The starting design was a helical minibinder of 90 residues that laid its third and fourth helices against a largely loop-built surface of its target, a proteinase inhibitor I42 chagasin domain-containing protein from Alphaproteobacteria.

Target sequence: MVTEVPKGTSVIGANVGQAIELALPFSGGTGFRWEASDCSGLHIERRGVKPSAGFGGCGRDLFFVTPSRTGDIWLNLQLRAPWLAEPAEVRKIKFEVR

Starting design: SREERALRRYKKWAYEILEKGEGYMIYASEKYKEIKRNSPRKAKRFKELLEEELRKYIEYDLENPASEENILQAIRLTLLVIVREVLREN

In silico complex, binder last:
Amino acid sequence: MVTEVPKGTSVIGANVGQAIELALPFSGGTGFRWEASDCSGLHIERRGVKPSAGFGGCGRDLFFVTPSRTGDIWLNLQLRAPWLAEPAEVRKIKFEVR
Amino acid sequence: SREERALRRYKKWAYEILEKGEGYMIYASEKYKEIKRNSPRKAKRFKELLEEELRKYIEYDLENPASEENILQAIRLTLLVIVREVLREN
């Protein structure tokens, strides 16, 4: 199941071992890319850019996230570029893992 | 130089973006205009930081050439960072 990550802060319910695919809006061609912070309790794999399912849709940055422990686990996603020390945008997800 | 010509062009585009203030750039444009009206110190800091960051971007862009559309988008995202930084400084 692919989950579009909204701006700001959001909450996702999950189970230990459940792979969740996260979709973030376009970053390609600008030198910016979404990066996930190191996060204890989550296995994170960046899966690259994928076009939307329909014609004329925008590409997406994709991450697979698999929780490895129960409890509340925070993930920070940052839109970053090599020439900037600060991210252009941050989106935060609280995983409520059972 | 190529670098200086690019800097002049990208600065021109950056200020045009801020003056137009369209879409997700509306907030940044409003804050830039407030800075310009109300704080000569922050306006000077904004100008200095914009030039500094655009020079770094130009160095990156020369190694990784981008389309005009992608350059404009990179400038927009850079402006969001700069406006936020200037607003946070004392």
């Amino acid at each position: 199941m692919v989950t579009e990550v909204p701006k700001g802060t959001s909450v996702i319910g999950a189970n230990v071992g459940q792979a969740i695919e996260l979709a973030l809006p376009f970053s390609g061609g600008t030198g910016f890319r979404w990066e996930a912070s190191d996060c204890s309790g989550l296995h994170i794999e960046r899966r690259g850019v994928k076009p939307s399912a329909g014609f004329g849709g925008c590409g997406r940055d994709l991450f697979f996230v698999t929780p490895s422990r129960t409890g509340d686990i925070w993930l920070n996603l940052q839109l970053r570029a090599p020439w900037l020390a600060e991210p252009a945008e941050v989106r935060k997800i609280k995983f409520e893992v059972r | 130089s190529r670098e200086e010509r690019a800097l002049r062009r990208y600065k021109k585009w950056a200020y045009e973006i801020l003056e137009k203030g369209e879409g997700y750039m509306i907030y940044a444009s409003e804050k830039y205009k407030e800075i310009k009206r109300n704080s000569p110190r922050k306006a000077k800091r904004f100008k200095e930081l914009l030039e500094e960051e655009l020079r770094k971007y130009i160095e990156y862009d020369l190694e990784n050439p981008a389309s005009e559309e992608n350059i404009l988008q990179a400038i927009r995202l850079t402006l969001l960072v700069i406006v936020r930084e200037v607003l946070r400084e004392n």

From binder helix 3, Glu53, Tyr57 and Tyr60 lay along the target loop running from Pro82 to Leu84. Helix 4 began beside target Gly29 and Thr30, crossed Phe32 and Trp83, and continued to the stretch from Glu86 to Ala88. Every structure and every change in binding described here was computed, and none was measured.

The first mutant, T78Y in helix 4, was predicted to bind far worse than the start. Binder Thr78 had made a hydrogen bond to target Trp83, and with tyrosine there the binder could not be placed reliably. That left no new contacts to inspect, but a phenol ring was probably too large for a site occupied by threonine.

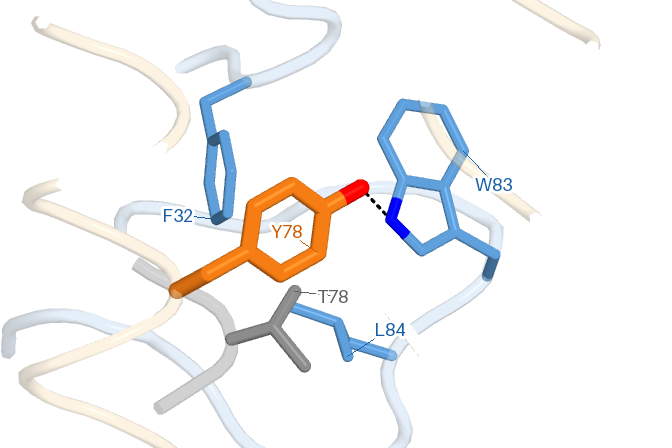
Close-up of T78Y, with the old side chain in gray, the new one in orange, and target Phe32, Trp83 and Leu84 in blue. The close-ups each come from a single predicted structure, whose polar contacts are dashed; the description keeps to bonds found in a majority of the models.

Y60R, in helix 3, underperformed the start in silico. The ring of binder Tyr60 had rested against target Gly31, Pro82 and Trp83, spanning two loops, whereas the arginine mutant gave no trustworthy docked model. A flexible, charged chain is plausibly a poor substitute for a flat ring against proline and tryptophan.

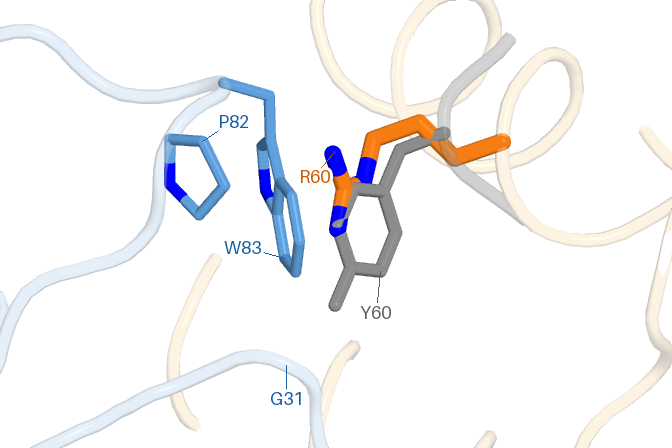
Y60R beside target Gly31, Pro82 and Trp83.

With Y60V, the design was also expected to be a weaker binder. Its position on the target was again uncertain. Valine is nonpolar but short, which suggests that hydrophobicity alone could not replace the reach and broad face that tyrosine had offered those loops.

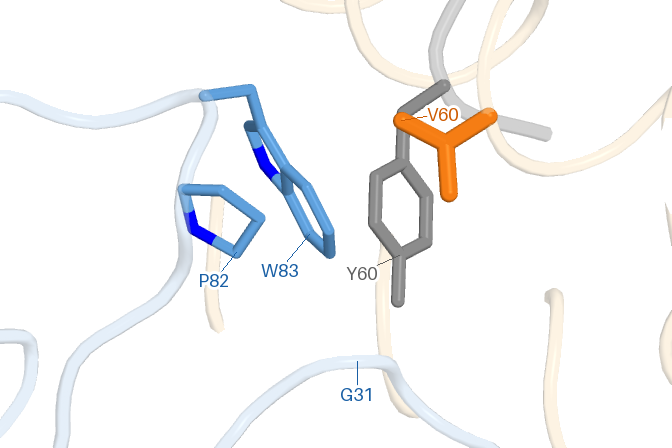
Y60V beside target Gly31, Pro82 and Trp83.

E85R, near the end of helix 4, was predicted to bind better and became the working design. Binder Glu85 had held a negative charge close to target Glu86, while the new arginine only grazed that residue. The gain therefore seemed to come from relieving repulsion more than from forming a close ion pair.

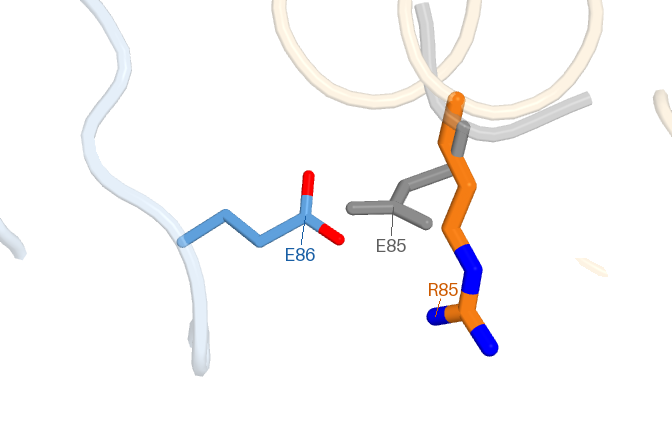
E85R with target Glu86.

Y60R, now made on top of E85R, was predicted to bind worse than the working design. This time the contacts could be read: binder Arg60 still lay against target Trp83 but had let go of Gly31 and Pro82. That supported the idea that tyrosine mattered because it covered both loops at once.

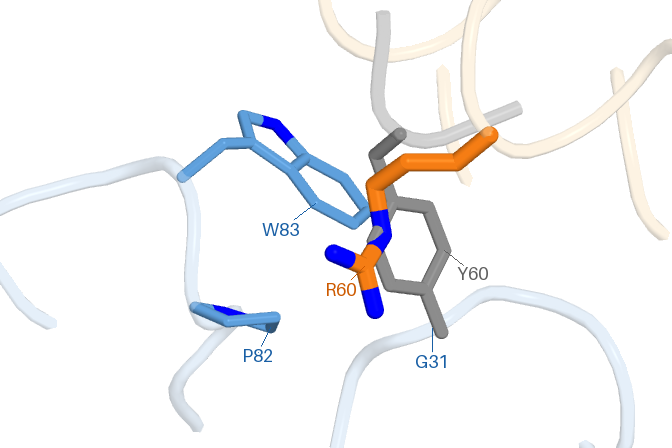
Y60R and the target residues Gly31, Pro82 and Trp83.

The helix 1 mutant E3R outperformed the working design in silico, and the edit was kept. Neither glutamate nor arginine at this position made a lasting contact with the target, so the contacts did not explain the result. A longer-range effect of the charge reversal is one possibility.

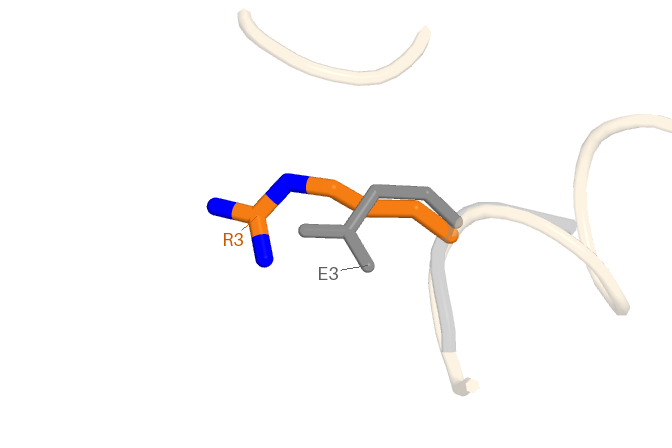
E3R, with no target residue near enough to be drawn.

K56Y in helix 3 and V81Y in helix 4, made together, were expected to give a weaker binder. Binder position 56 leaned on target Trp83 as either lysine or tyrosine, and Tyr81 kept valine's contacts with target Leu84 and Ala88 while adding Glu86. Elsewhere, binder Gln73 gained a hydrogen bond to target Ser27, but binder Leu77 came away from target Leu79 and Ala88, and binder Arg84 lost its hydrogen bond to the backbone of target Pro87. The added bulk may have shifted helix 4, though neither edit could be blamed alone.

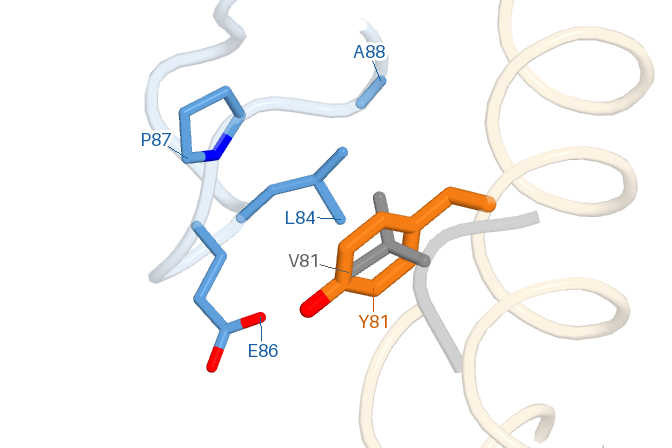
V81Y among target Leu84, Glu86, Pro87 and Ala88.

L77Y, in the middle of helix 4, was predicted to bind worse. Binder Leu77 had sat in a nonpolar patch formed by target Phe32, Leu79 and Ala88. Tyrosine kept Phe32 and Leu79, left Ala88, and reached target Pro25 and Phe26, hydrogen bonding to the latter's backbone. Binder Tyr24 also engaged target Glu89, and binder Val81 met target Glu86, but the hydrogen bond from binder Thr78 to target Trp83 disappeared. The new contacts apparently did not make up for a disturbed fit at the centre.

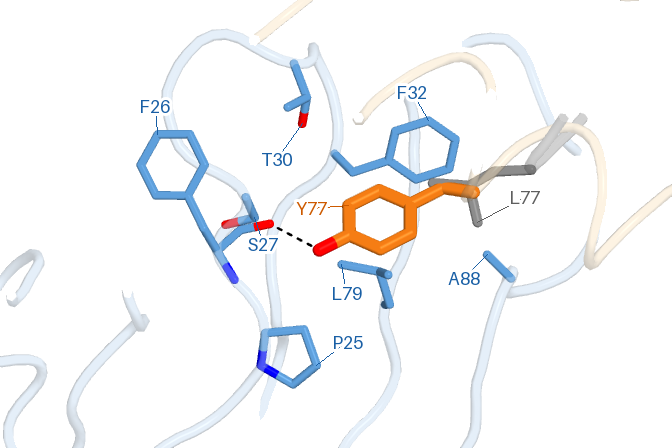
L77Y with target residues including Pro25, Phe26, Phe32, Leu79 and Ala88.

A mutant combining Y27W in helix 2 with D61L in helix 3 was expected to be a stronger binder, and both edits joined the working design. Neither position touched the target consistently before or after, so the contacts offered no explanation. The more hydrophobic side chains might have steadied the binder's own fold, but their contributions could not be separated.

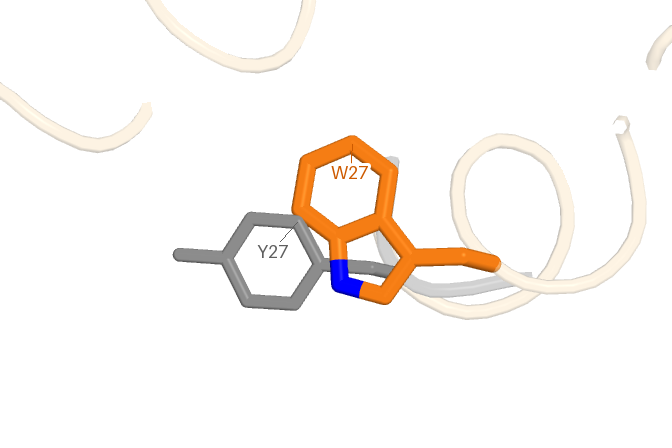
Y27W, with no target residue close enough to show.

A74Q, in helix 4, underperformed by a wide margin in silico. The methyl group of binder Ala74 had been tucked against target Thr30 and Trp83, and the glutamine mutant found no dependable binding arrangement. Most likely the helix approached the target too closely here to accommodate a long polar side chain.

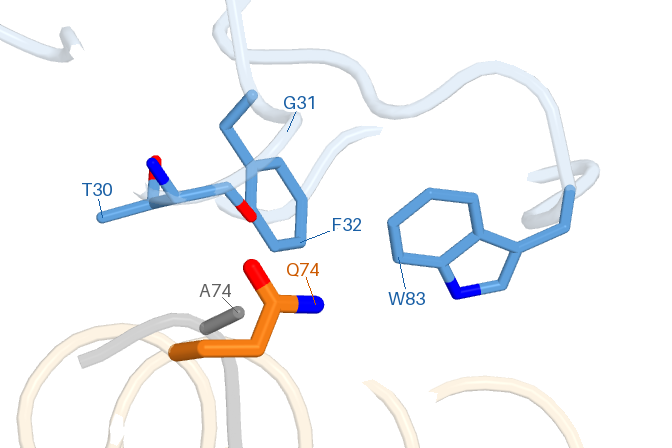
A74Q with target Thr30, Gly31, Phe32 and Trp83.

L77E was predicted to bind far worse. Where leucine had met target Phe32, Leu79 and Ala88, glutamate retained only Phe32, and binder Thr78 lost the contact it had by then with target Leu84. A carboxylate is costly to strip of water, and this nonpolar patch presumably offered nothing in return.

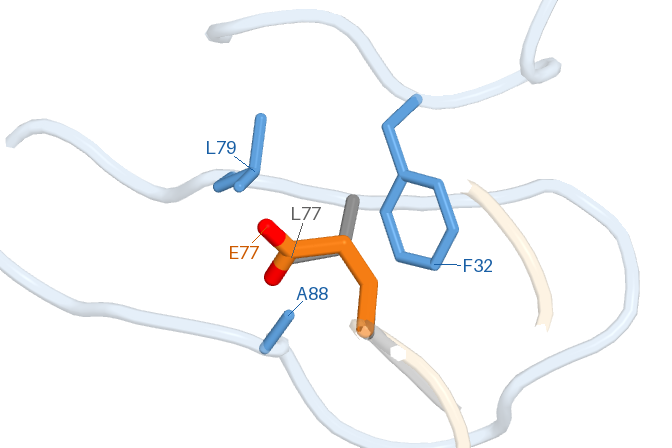
L77E against target Phe32, Leu79 and Ala88.

Shortening a helix 3 side chain with E53A gave a mutant that was predicted to bind better, and it became the working design. Binder Glu53 had pressed against target Leu84, whereas alanine only brushed Trp83 and Leu84. Binder Val81 also picked up a contact with target Glu86. Taking a charge away from a hydrophobic loop may have been worth more than the packing given up.

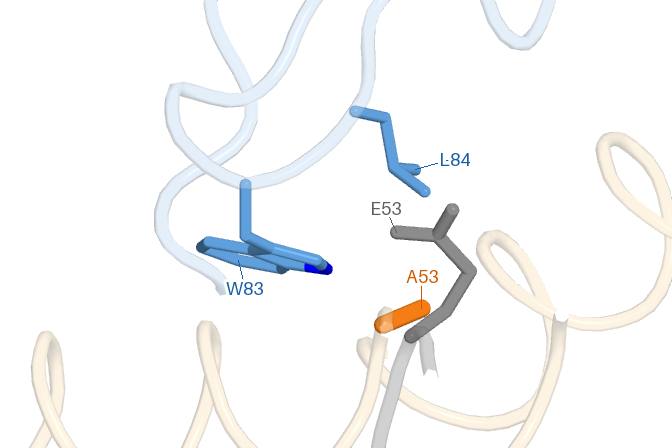
E53A next to target Trp83 and Leu84.

The T78N mutant was expected to be a weaker binder. Asparagine preserved the hydrogen bond to target Trp83 and lay against that residue, but it lacked threonine's contact with target Leu84, and binder Ala74 parted from Trp83. The hydrogen bond alone was evidently not enough, and threonine's compact shape and methyl group probably mattered too.

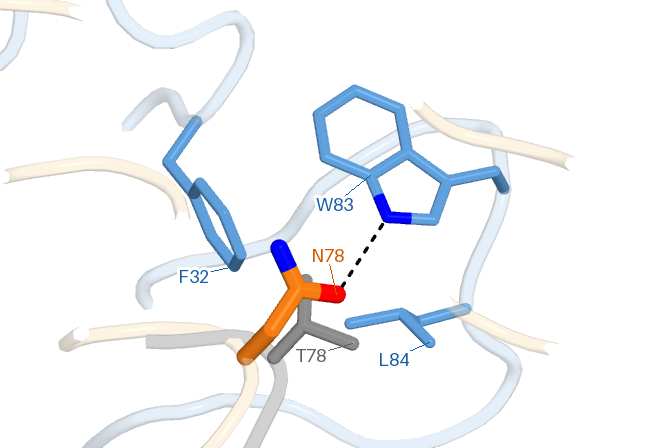
T78N with target Phe32, Trp83 and Leu84.

A74T underperformed the working design in silico. Binder Thr74 stayed against target Trp83 and exchanged alanine's packing with target Thr30 for a hydrogen bond to its backbone. The penalty was milder than for glutamine, as would fit a tight site where even modest polar bulk costs more than a hydrogen bond repays.

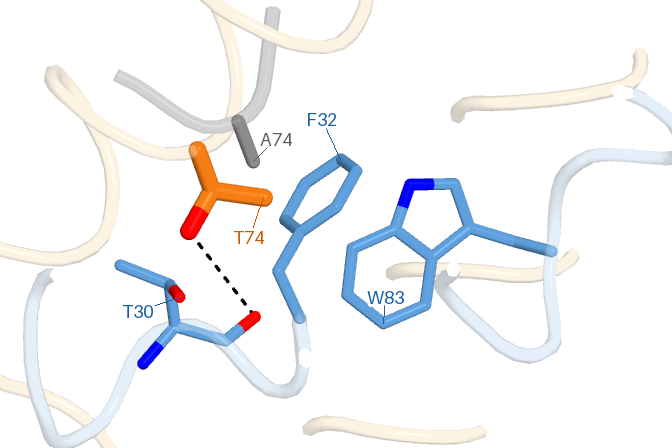
A74T with target Thr30, Phe32 and Trp83.

A66S, in the loop leading into helix 4, was predicted to bind about as well as the working design and was not kept. Alanine had only skimmed target Gly29, while serine made a hydrogen bond to its backbone. At the edge of an interface, such a bond may simply replace one with water.

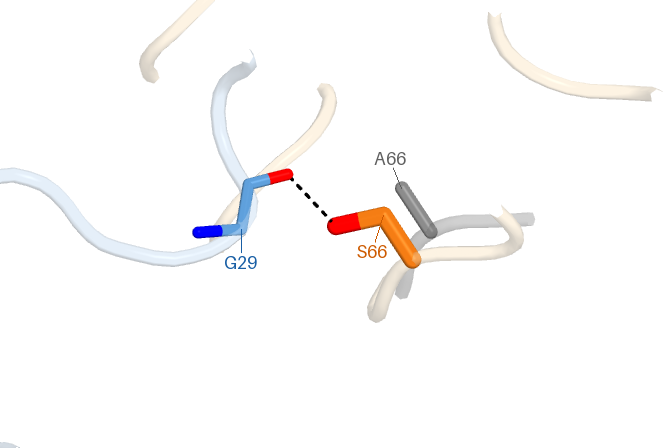
A66S near target Gly29.

R85K performed about the same in silico, so arginine stayed. Binder Lys85 settled against target Glu86 and formed a salt bridge, where arginine had made only glancing contact. That the closer pairing brought no clear benefit again suggested that removing the original glutamate was what counted.

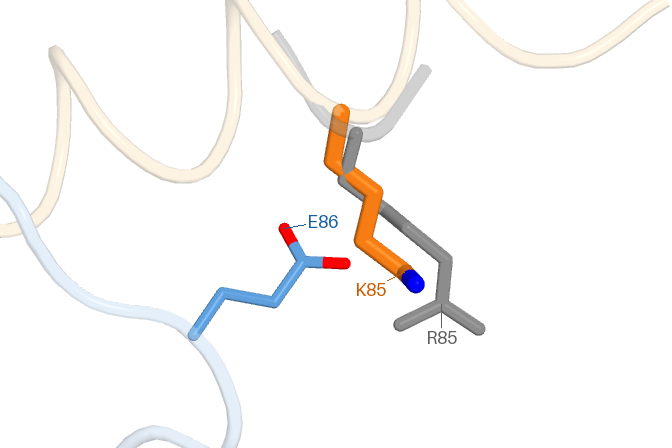
R85K with target Glu86.

Together, A74E and L77E were expected to make a far weaker binder. Binder Glu74 kept contact with target Thr30 and Trp83 and hydrogen bonded to the backbone of Gly31, while binder Glu77 held target Phe32 but lost Ala88. Binder Tyr60, Asn70 and Gln73 also drew away from target Gly31, Gly29 and Thr30, respectively. Neighbouring acids in the centre seemed to loosen the hold on that loop, although L77E had been very damaging alone and the share due to A74E was unclear.

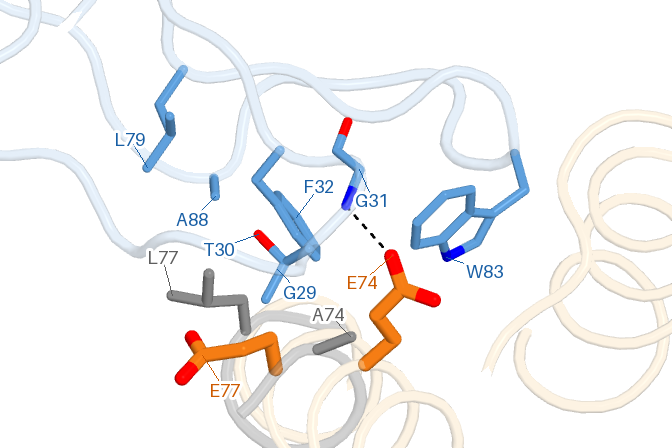
A74E and L77E with target residues including Thr30, Gly31, Phe32, Trp83 and Ala88.

The best design overall carried E3R, Y27W, E53A, D61L and E85R. It was predicted to bind far better than the start, and its interface was modelled with confidence.

Final design: SRRERALRRYKKWAYEILEKGEGYMIWASEKYKEIKRNSPRKAKRFKELLEEALRKYIEYLLENPASEENILQAIRLTLLVIVRRVLREN

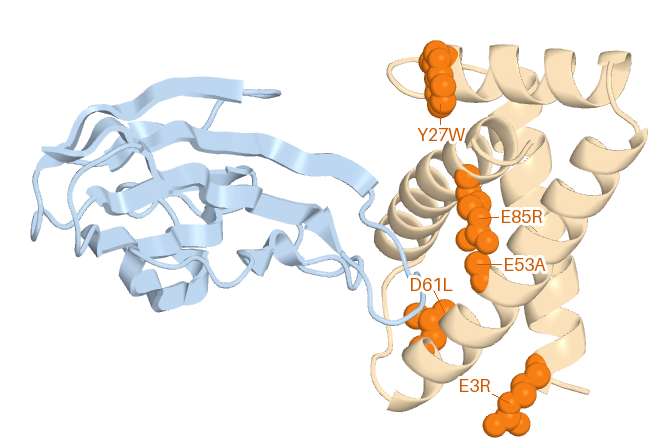
The whole final complex, with the target in pale blue, the binder in pale orange and the side chains that differ from the start as orange spheres.

For this target, the predictions favored a binder that closely surrounds Trp83 and covers the nonpolar surface beside it. In binder helix 3, Lys56, Tyr57 and Tyr60 lined that tryptophan, with an aromatic ring preferred at 60 to reach target Gly31 and Pro82 as well. Helix 4 did best with a tiny alanine at 74, an aliphatic leucine at 77 against target Phe32 and Ala88, and a threonine at 78 that both hydrogen bonded to Trp83 and touched Leu84. Valine was retained at binder position 81, although its replacement was tested only in a pair. Around this centre, binder Asn70 and Gln73 rested on target Gly29 and Thr30, binder Arg84 hydrogen bonded to the backbone of target Pro87 and Ala88, and binder Arg88 formed a salt bridge with target Glu86, though none of these positions was varied.

The predictions disfavored acidic side chains facing target Glu86, Leu84 or the Phe32 patch, and larger side chains at binder positions 74, 77 and 78. They rewarded the removal of ill-placed charge more than the addition of a hydrogen bond or salt bridge, and they also favored some edits away from the interface, for reasons the contacts did not reveal.